Design review of a minibinder against a glyoxalase family protein

The target was a protein of the glyoxalase/bleomycin resistance/extradiol dioxygenase family. Its site spanned two helices and the exposed, largely polar stretch of chain following the first of them. Every structure and binding outcome here came from prediction, and none was measured.

Target sequence: MNIAHVALWTRSLDAQVQFWETVFGGRSNDRYVSKNRPGFKSHFITLDDGPTIELMTLPGLPSAPSHPEFVGWAHIAINVGSKAQVDSMAAQAQASGSLLSAPRMTGDGFYEAVIADPDGNRIELVGA

The starting binder had 64 residues, forming an acidic N-terminal tail and two helices: GEEEEEELSLEERLERFLTFLRNQAQQVRVGLEASKKTGNPEIAIAAVKMAAANIKRQLERLLQ

This is the structural model for those sequences.
Amino acid sequence: MNIAHVALWTRSLDAQVQFWETVFGGRSNDRYVSKNRPGFKSHFITLDDGPTIELMTLPGLPSAPSHPEFVGWAHIAINVGSKAQVDSMAAQAQASGSLLSAPRMTGDGFYEAVIADPDGNRIELVGA
Amino acid sequence: GEEEEEELSLEERLERFLTFLRNQAQQVRVGLEASKKTGNPEIAIAAVKMAAANIKRQLERLLQ
Repeated sequence: MNIAHVALWTRSLDAQVQFWETVFGGRSNDRYVSKNRPGFKSHFITLDDGPTIELMTLPGLPSAPSHPEFVGWAHIAINVGSKAQVDSMAAQAQASGSLLSAPRMTGDGFYEAVIADPDGNRIELVGA
Repeated sequence: GEEEEEELSLEERLERFLTFLRNQAQQVRVGLEASKKTGNPEIAIAAVKMAAANIKRQLERLLQ
């Protein structure tokens, strides 16, 4: 078994595509527009490895809860290859105001930082 | 299946690619500044490597 894709809802489909392309170098397919579900649009983002990222939108999506922790999927974690890559990506996130947690060694022995996507979703960047 | 929208024009794709390149240059600049502040040259090297890989992937998409 493997995870085929992970999916997220967004009100800002263009911002999400640009984020994945710019930050992770993801490749996006062309925009899908549903005939059967009016206003539904999506992209699939392919990284070098692992599941694809499905970005989806519908009209009138409610906002996510404002509390930093709530019941549901909390984050995804992406291996970025090295501690230096974690530090570089964290610096870029800090410069753009999207760094949620600075790089550190975790208690379970990983070097990681946490950044926000355009909707405030948490992405863990994991080195080596 | 569901229908897909028409693809962007070549001019629109090139304009998006140019914007993407400017963003990659800025990310390298930020990596260099982080390298200088920490004294760790590997941060700048990592930023350049990421930008190169990101540009390669977006160029491949543009040429399809």

Trial 1. The substitutions E2->S/Q64->E altered both ends of the binder, where E2 grazed target Y32 and Q64 grazed target R27. The variant was predicted to bind about as tightly as the start and was set aside. S2 had no stable partner. E64 formed a salt bridge with R27 and binder E6 met target R31, but binder R57 lost its contact with R27, so the changes may have offset each other.

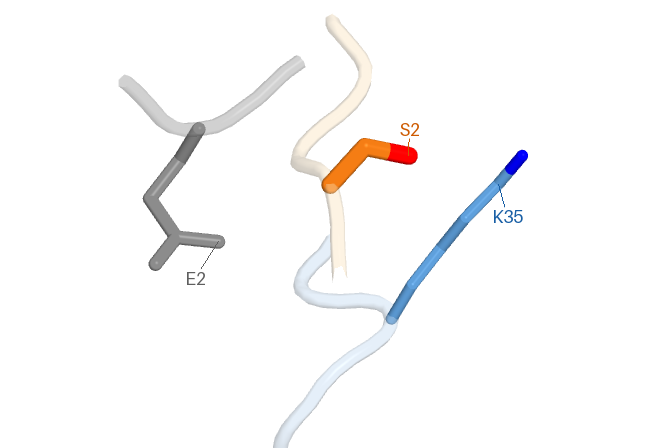
E2->S near target K35, with the old binder laid onto the new pose, the old side chain in gray, the new one in orange and target residues in blue. In every panel, a dashed line is a polar contact in that particular model; only those that persist from model to model count as bonds in the text.

Trial 2. V30->S replaced a valine in the binder's first helix that rested against target A91, Q92 and A95. With serine, the binder ranked below the start in predicted binding, and V30 stayed. S30 retained only Q92, and binder R57 slipped off target R27. A small hydroxyl side chain was probably a poor cover for the two alanines, whose methyl groups suit a nonpolar partner.

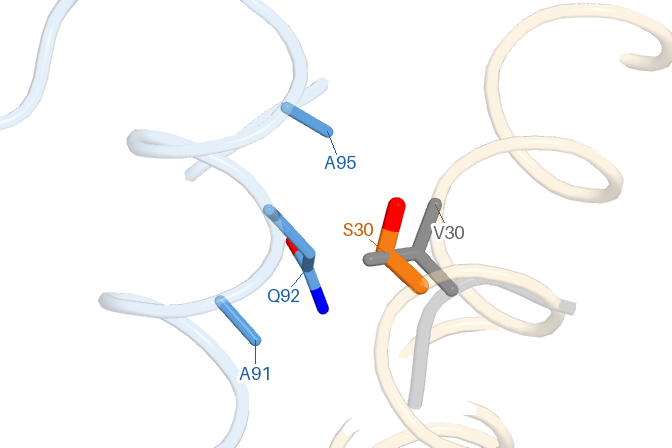
V30->S with target A91, Q92 and A95.

Trial 3. E4->G/Q27->N changed a tail residue that brushed target R31 and a first-helix residue that touched target Q92 and hydrogen-bonded to the backbone of target T22. The pair favored binding in the model and became the best design so far. G4 had no stable contact, and N27 kept Q92 but lost the hydrogen bond. Binder N23 gained target T22, while binder M50 left target M89. These contacts did not explain the gain, and neither substitution was tested alone.

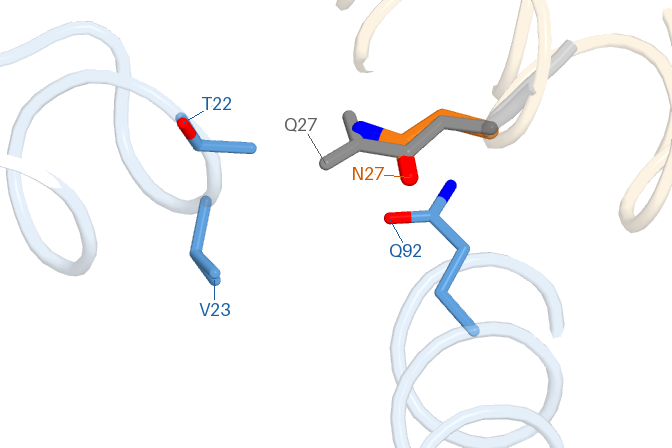
Q27->N with target T22, V23 and Q92.

Trial 4. N54->F replaced a second-helix asparagine that hydrogen-bonded to the backbone of target T22 and lay against target G25. The binder was now expected to bind more readily, and the substitution was carried forward. F54 covered target V23, F24 and G25. Binder M50 shifted from F24 back to M89, and binder R61 met target R27. Burying a broad ring against nonpolar residues and an exposed glycine probably outweighed the lost hydrogen bond.

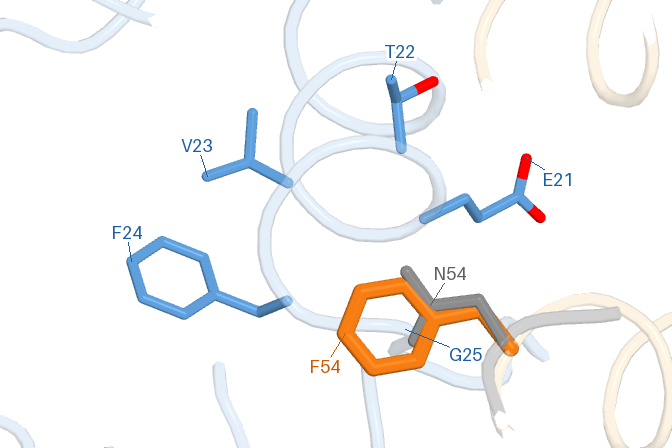
N54->F with target T22, V23, F24 and G25.

Trial 5. E2->S/E3->S removed two charges from the tail, where E2 skimmed target Y32 and S34 through N36, and E3 lay against target K35. The predicted effect on binding was neutral, and both glutamates stayed. S2 had no lasting contact, while S3 remained against K35 and hydrogen-bonded to it. The tip of the tail apparently did not need these charges.

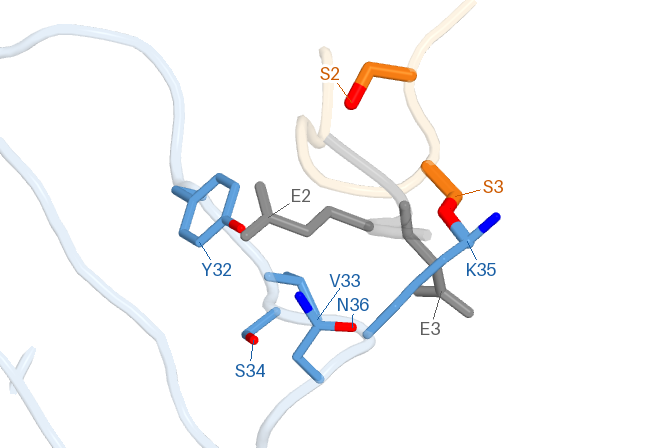
E2->S/E3->S with target Y32 through N36.

Trial 6. R57->K shortened a second-helix side chain that formed a salt bridge with target D48, hydrogen-bonded to the backbone of G25 and touched R27 and L47. The variant was modelled as binding much like the best design so far, which kept R57. K57 preserved only the salt bridge. This suggested that the arginine's other contacts added little, although no uncharged residue was tried to test the bridge itself.

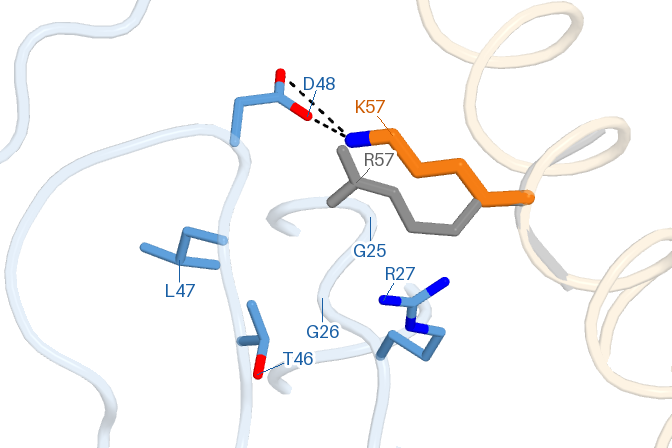
R57->K with target G25, R27, L47 and D48.

Trial 7. G4->E/F54->R changed the tail glycine, by now hydrogen-bonded backbone to backbone with target V33, and the ring covering target V23, F24 and G25. The pair ranked far below the best design so far in predicted binding and was dropped. E4 kept the V33 bond. R54 hydrogen-bonded to the backbones of target T22 and V23 and touched G25, but gave up the packing against V23 and F24. Trading nonpolar cover for a charge was a plausible cause, though the restored glutamate could also have contributed.

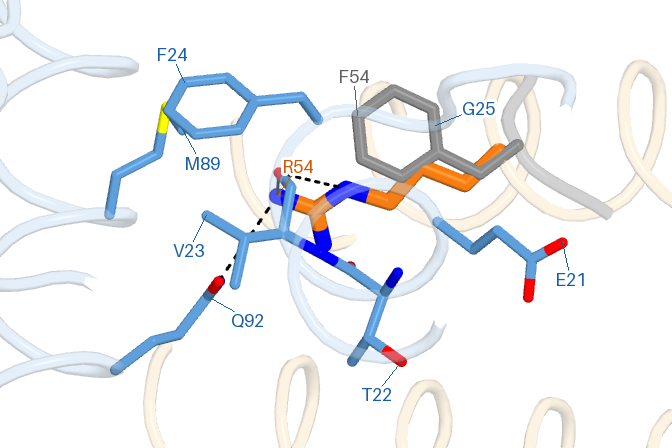
F54->R with target T22, V23, F24 and G25.

Trial 8. N23->F/F54->L altered a first-helix residue touching target T22 and, again, the ring over target V23, F24 and G25. Together they strongly disfavored binding in the prediction, and neither was kept. F23 reached target Q18 and T22, while L54 touched only G25. Binder F20 gained T22 and binder M50 gained F24, but the tail lost its backbone bonds from G4 to V33 and E6 to R31, along with E6's packing against V33. Leucine may have been too small to replace the ring, although F23 could equally have disturbed the fit.

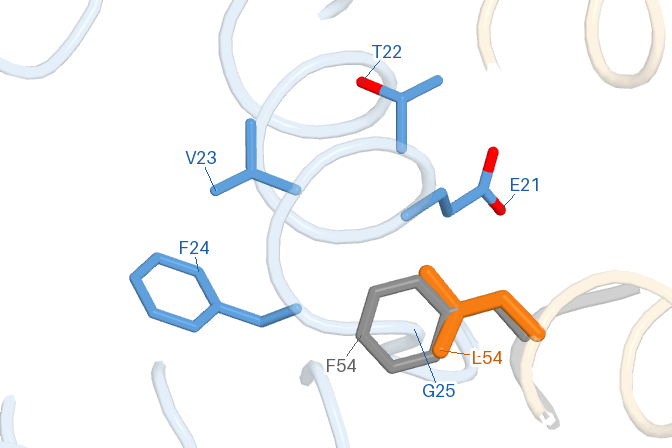
F54->L with target V23, F24 and G25.

Trial 9. Q24->F replaced a first-helix glutamine that hydrogen-bonded to the backbone of target T22. The binder was now predicted to bind less readily, so Q24 stayed. The new ring touched T22 but could not supply that bond. Binder E6 also lost target V33, N23 lost T22, and Q58 lost its bond to the backbone of G26. This backbone site seemed to need a polar partner, and the ring's bulk may have unsettled its neighbors.

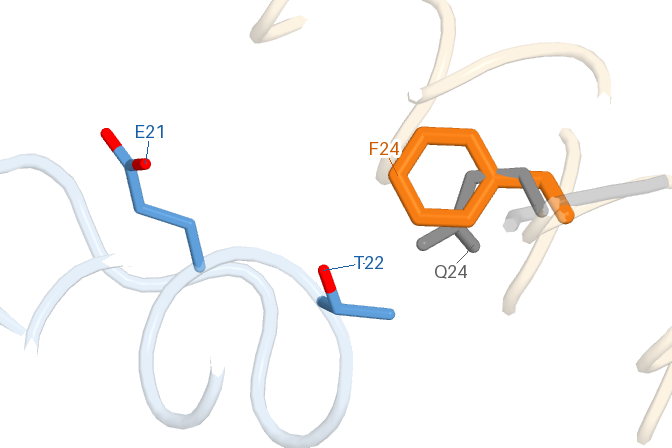
Q24->F with target E21 and T22.

Trial 10. E5->R/R61->L changed two binder residues near target D30. In the tail, E5 sat against it, like charge to like charge. In the second helix, R61 formed a salt bridge with it, touched target R27 and hydrogen-bonded to the backbone of S28. The computed effect on binding was positive, and the pair became the best design so far. R5 hydrogen-bonded to the backbone of D30 and lay against D30 and Y32, while L61 only grazed S28. Relief of charge repulsion was a plausible reason, but neither substitution was isolated.

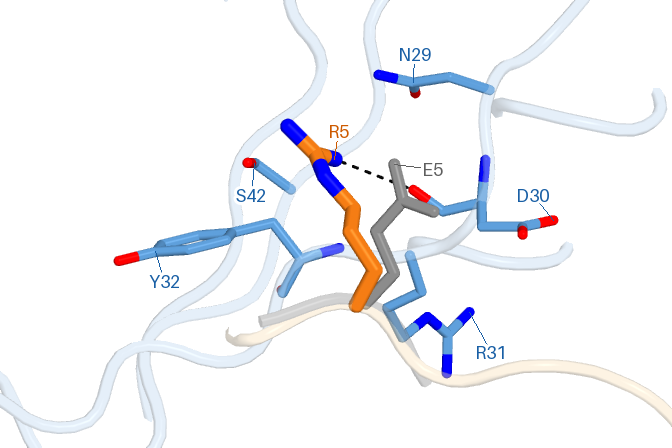
E5->R with target D30, R31 and Y32.

Trial 11. R16->H replaced a first-helix arginine that formed a salt bridge with target D14. Predicted binding was about as tight as before, and R16 was retained. H16 hydrogen-bonded to target E21 instead. Either the new bond compensated for the bridge, or neither interaction contributed much.

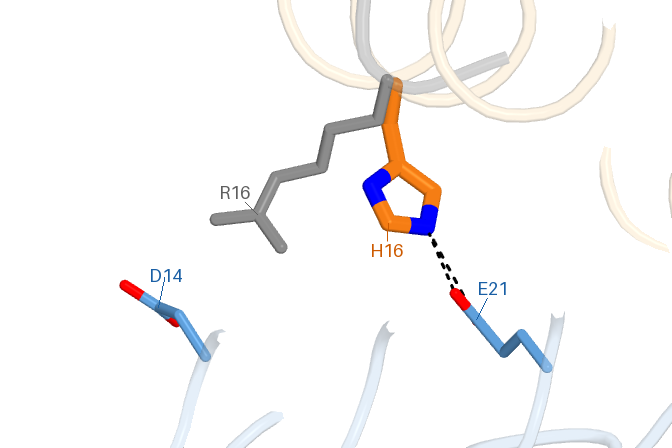
R16->H with target D14 and E21.

Trial 12. R13->K changed a first-helix residue with no stable target contact. With lysine, the binder ranked alongside the best design so far in predicted binding, and R13 stayed. K13 also found no partner, although binder E7 came to touch target D30. A charge-preserving change outside the interface presumably had little to disturb.

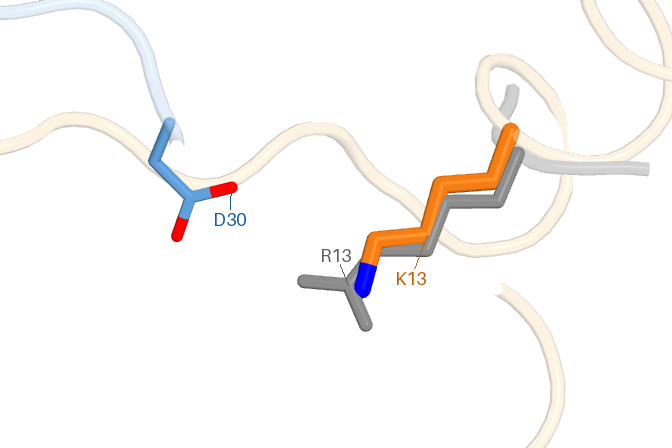
R13->K with target D30.

Trial 13. R5->Y replaced the tail arginine that lay against target D30 and Y32 and hydrogen-bonded to the backbone of D30. The substitution was binding-neutral in the model and was not adopted. Y5 kept both packing contacts without the hydrogen bond, and binder R16 gained a salt bridge with target E21. A positive charge thus seemed unnecessary here, and a large, nonacidic side chain may have sufficed.

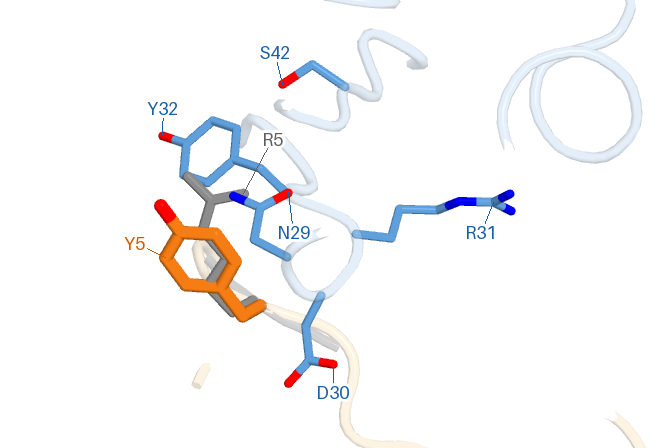
R5->Y with target D30 and Y32.

Trial 14. A46->L enlarged a second-helix residue facing target A84 and Q85. The binder was expected to bind less readily, and the alanine stayed. L46 touched the same residues, while binder E42 settled against A84 and binder F54 reached target T22. No contact was lost, so the reason was uncertain, but leucine may have crowded a close approach between helices.

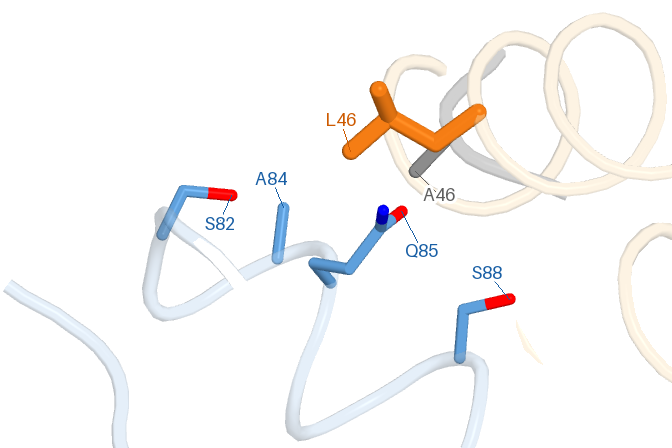
A46->L with target A84, Q85 and S88.

Trial 15. E42->R reversed the charge of a second-helix residue that only grazed target A84. The predicted effect on binding was strongly negative, and E42 was kept. R42 also just brushed A84, and binder R16 gained a salt bridge with target E21. The contacts did not account for so large a loss. An effect on the binder's own helix or charge balance was possible.

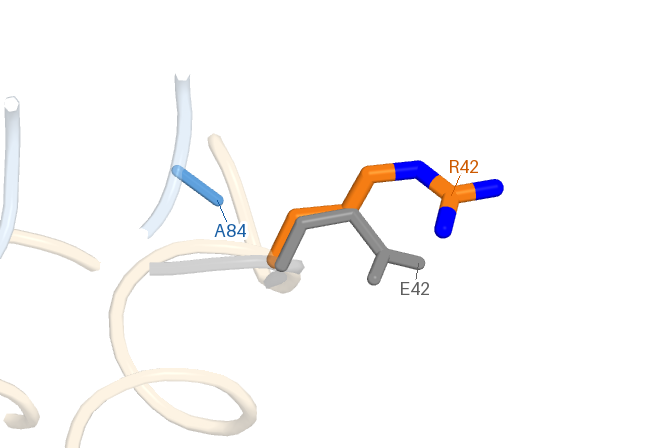
E42->R with target A84.

Trial 16. F20->A/Q58->K changed a first-helix ring resting against target E21 and a second-helix glutamine hydrogen-bonded to the backbone of target G26. The variant was predicted to bind more loosely and was dropped. A20 had no stable contact, and K58 exchanged the backbone bond for packing and a salt bridge with E21. The bridge apparently did not make up for the lost ring, the lost hydrogen bond, or both.

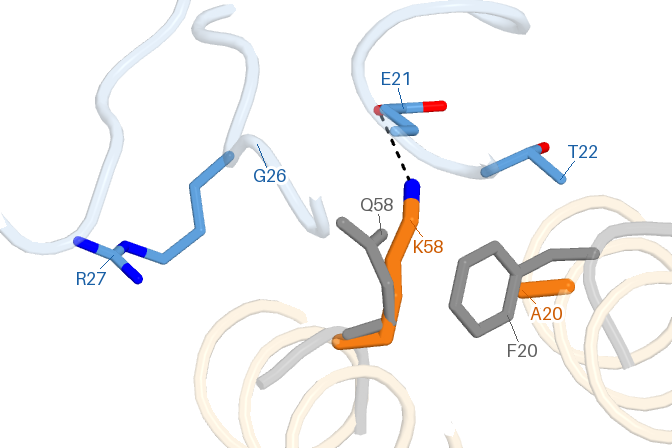
F20->A/Q58->K with target E21, T22, G26 and R27.

Trial 17. E3->Q neutralized a tail residue that now only skimmed target Y32 and K35. It ranked level with the best design so far in predicted binding, and E3 stayed. Q3 made similarly faint contact with target V33 and K35. As with serine earlier, losing this charge seemed to matter little.

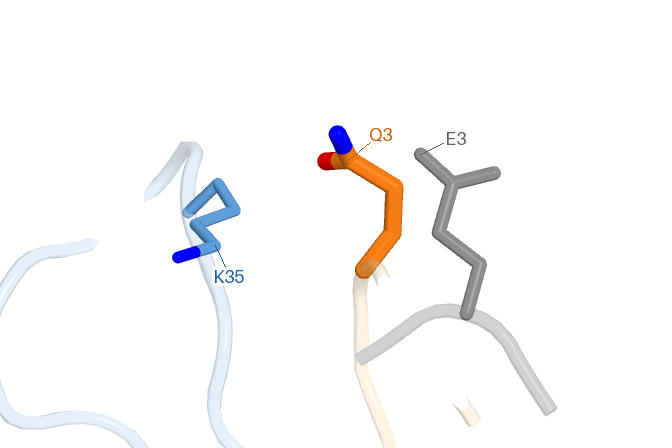
E3->Q with target K35.

Trial 18. E3->K/F20->R placed positive charges at the tail position near target Y32 and K35 and at the ring resting against target E21. The pair disfavored binding in the model and was not kept. K3 only grazed Y32, while R20 formed a salt bridge with E21. As in trial 16, a variant that lacked F20 fared worse despite a bridge to E21. That hinted at a role for the ring, though repulsion between K3 and target K35 could not be excluded.

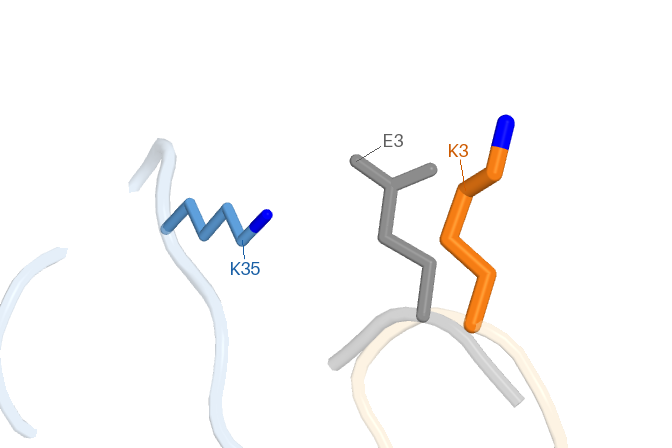
E3->K with target K35.

The best design overall came from trial 10 and carried E4->G/E5->R/Q27->N/N54->F/R61->L. It ranked far above the start in predicted binding, and its interface was modelled with confidence.

Final sequence: GEEGREELSLEERLERFLTFLRNQAQNVRVGLEASKKTGNPEIAIAAVKMAAAFIKRQLELLLQ

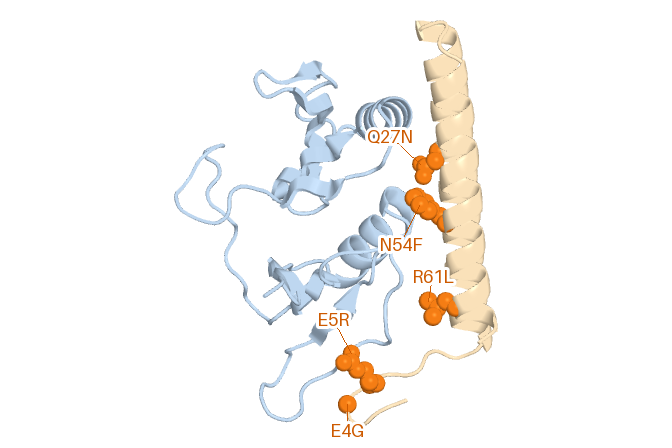
The final complex, with the target in pale blue, the binder in pale orange and the side chains that differ from the start as orange spheres.

The predictions favored a nonpolar center: an aromatic ring at binder position 54 over target V23, F24 and G25, valine at 30 against target A91 and A95, and a small residue at 46 facing target A84 and Q85. Binder I43 and M50 also lined that target helix but were never varied. Around this center, the models favored a hydrogen-bonding side chain at 24 for the target T22 backbone, and accepted arginine or lysine at 57 beside target D48. Paired substitutions gave weaker support for keeping binder F20 and Q58, and for including G4, N27 and L61.

The binder's tail ran along target D30 to V33, held by backbone hydrogen bonds, with arginine or tyrosine serving equally at position 5. Binder positions 2, 3, 13, 16 and 64 tolerated some change. The predictions argued against serine at 30, a bulky ring at 24, leucine at 46 and especially arginine at 42, and less directly against an acid at 5 or arginine or leucine at 54. New salt bridges alone were no sign of better predicted binding.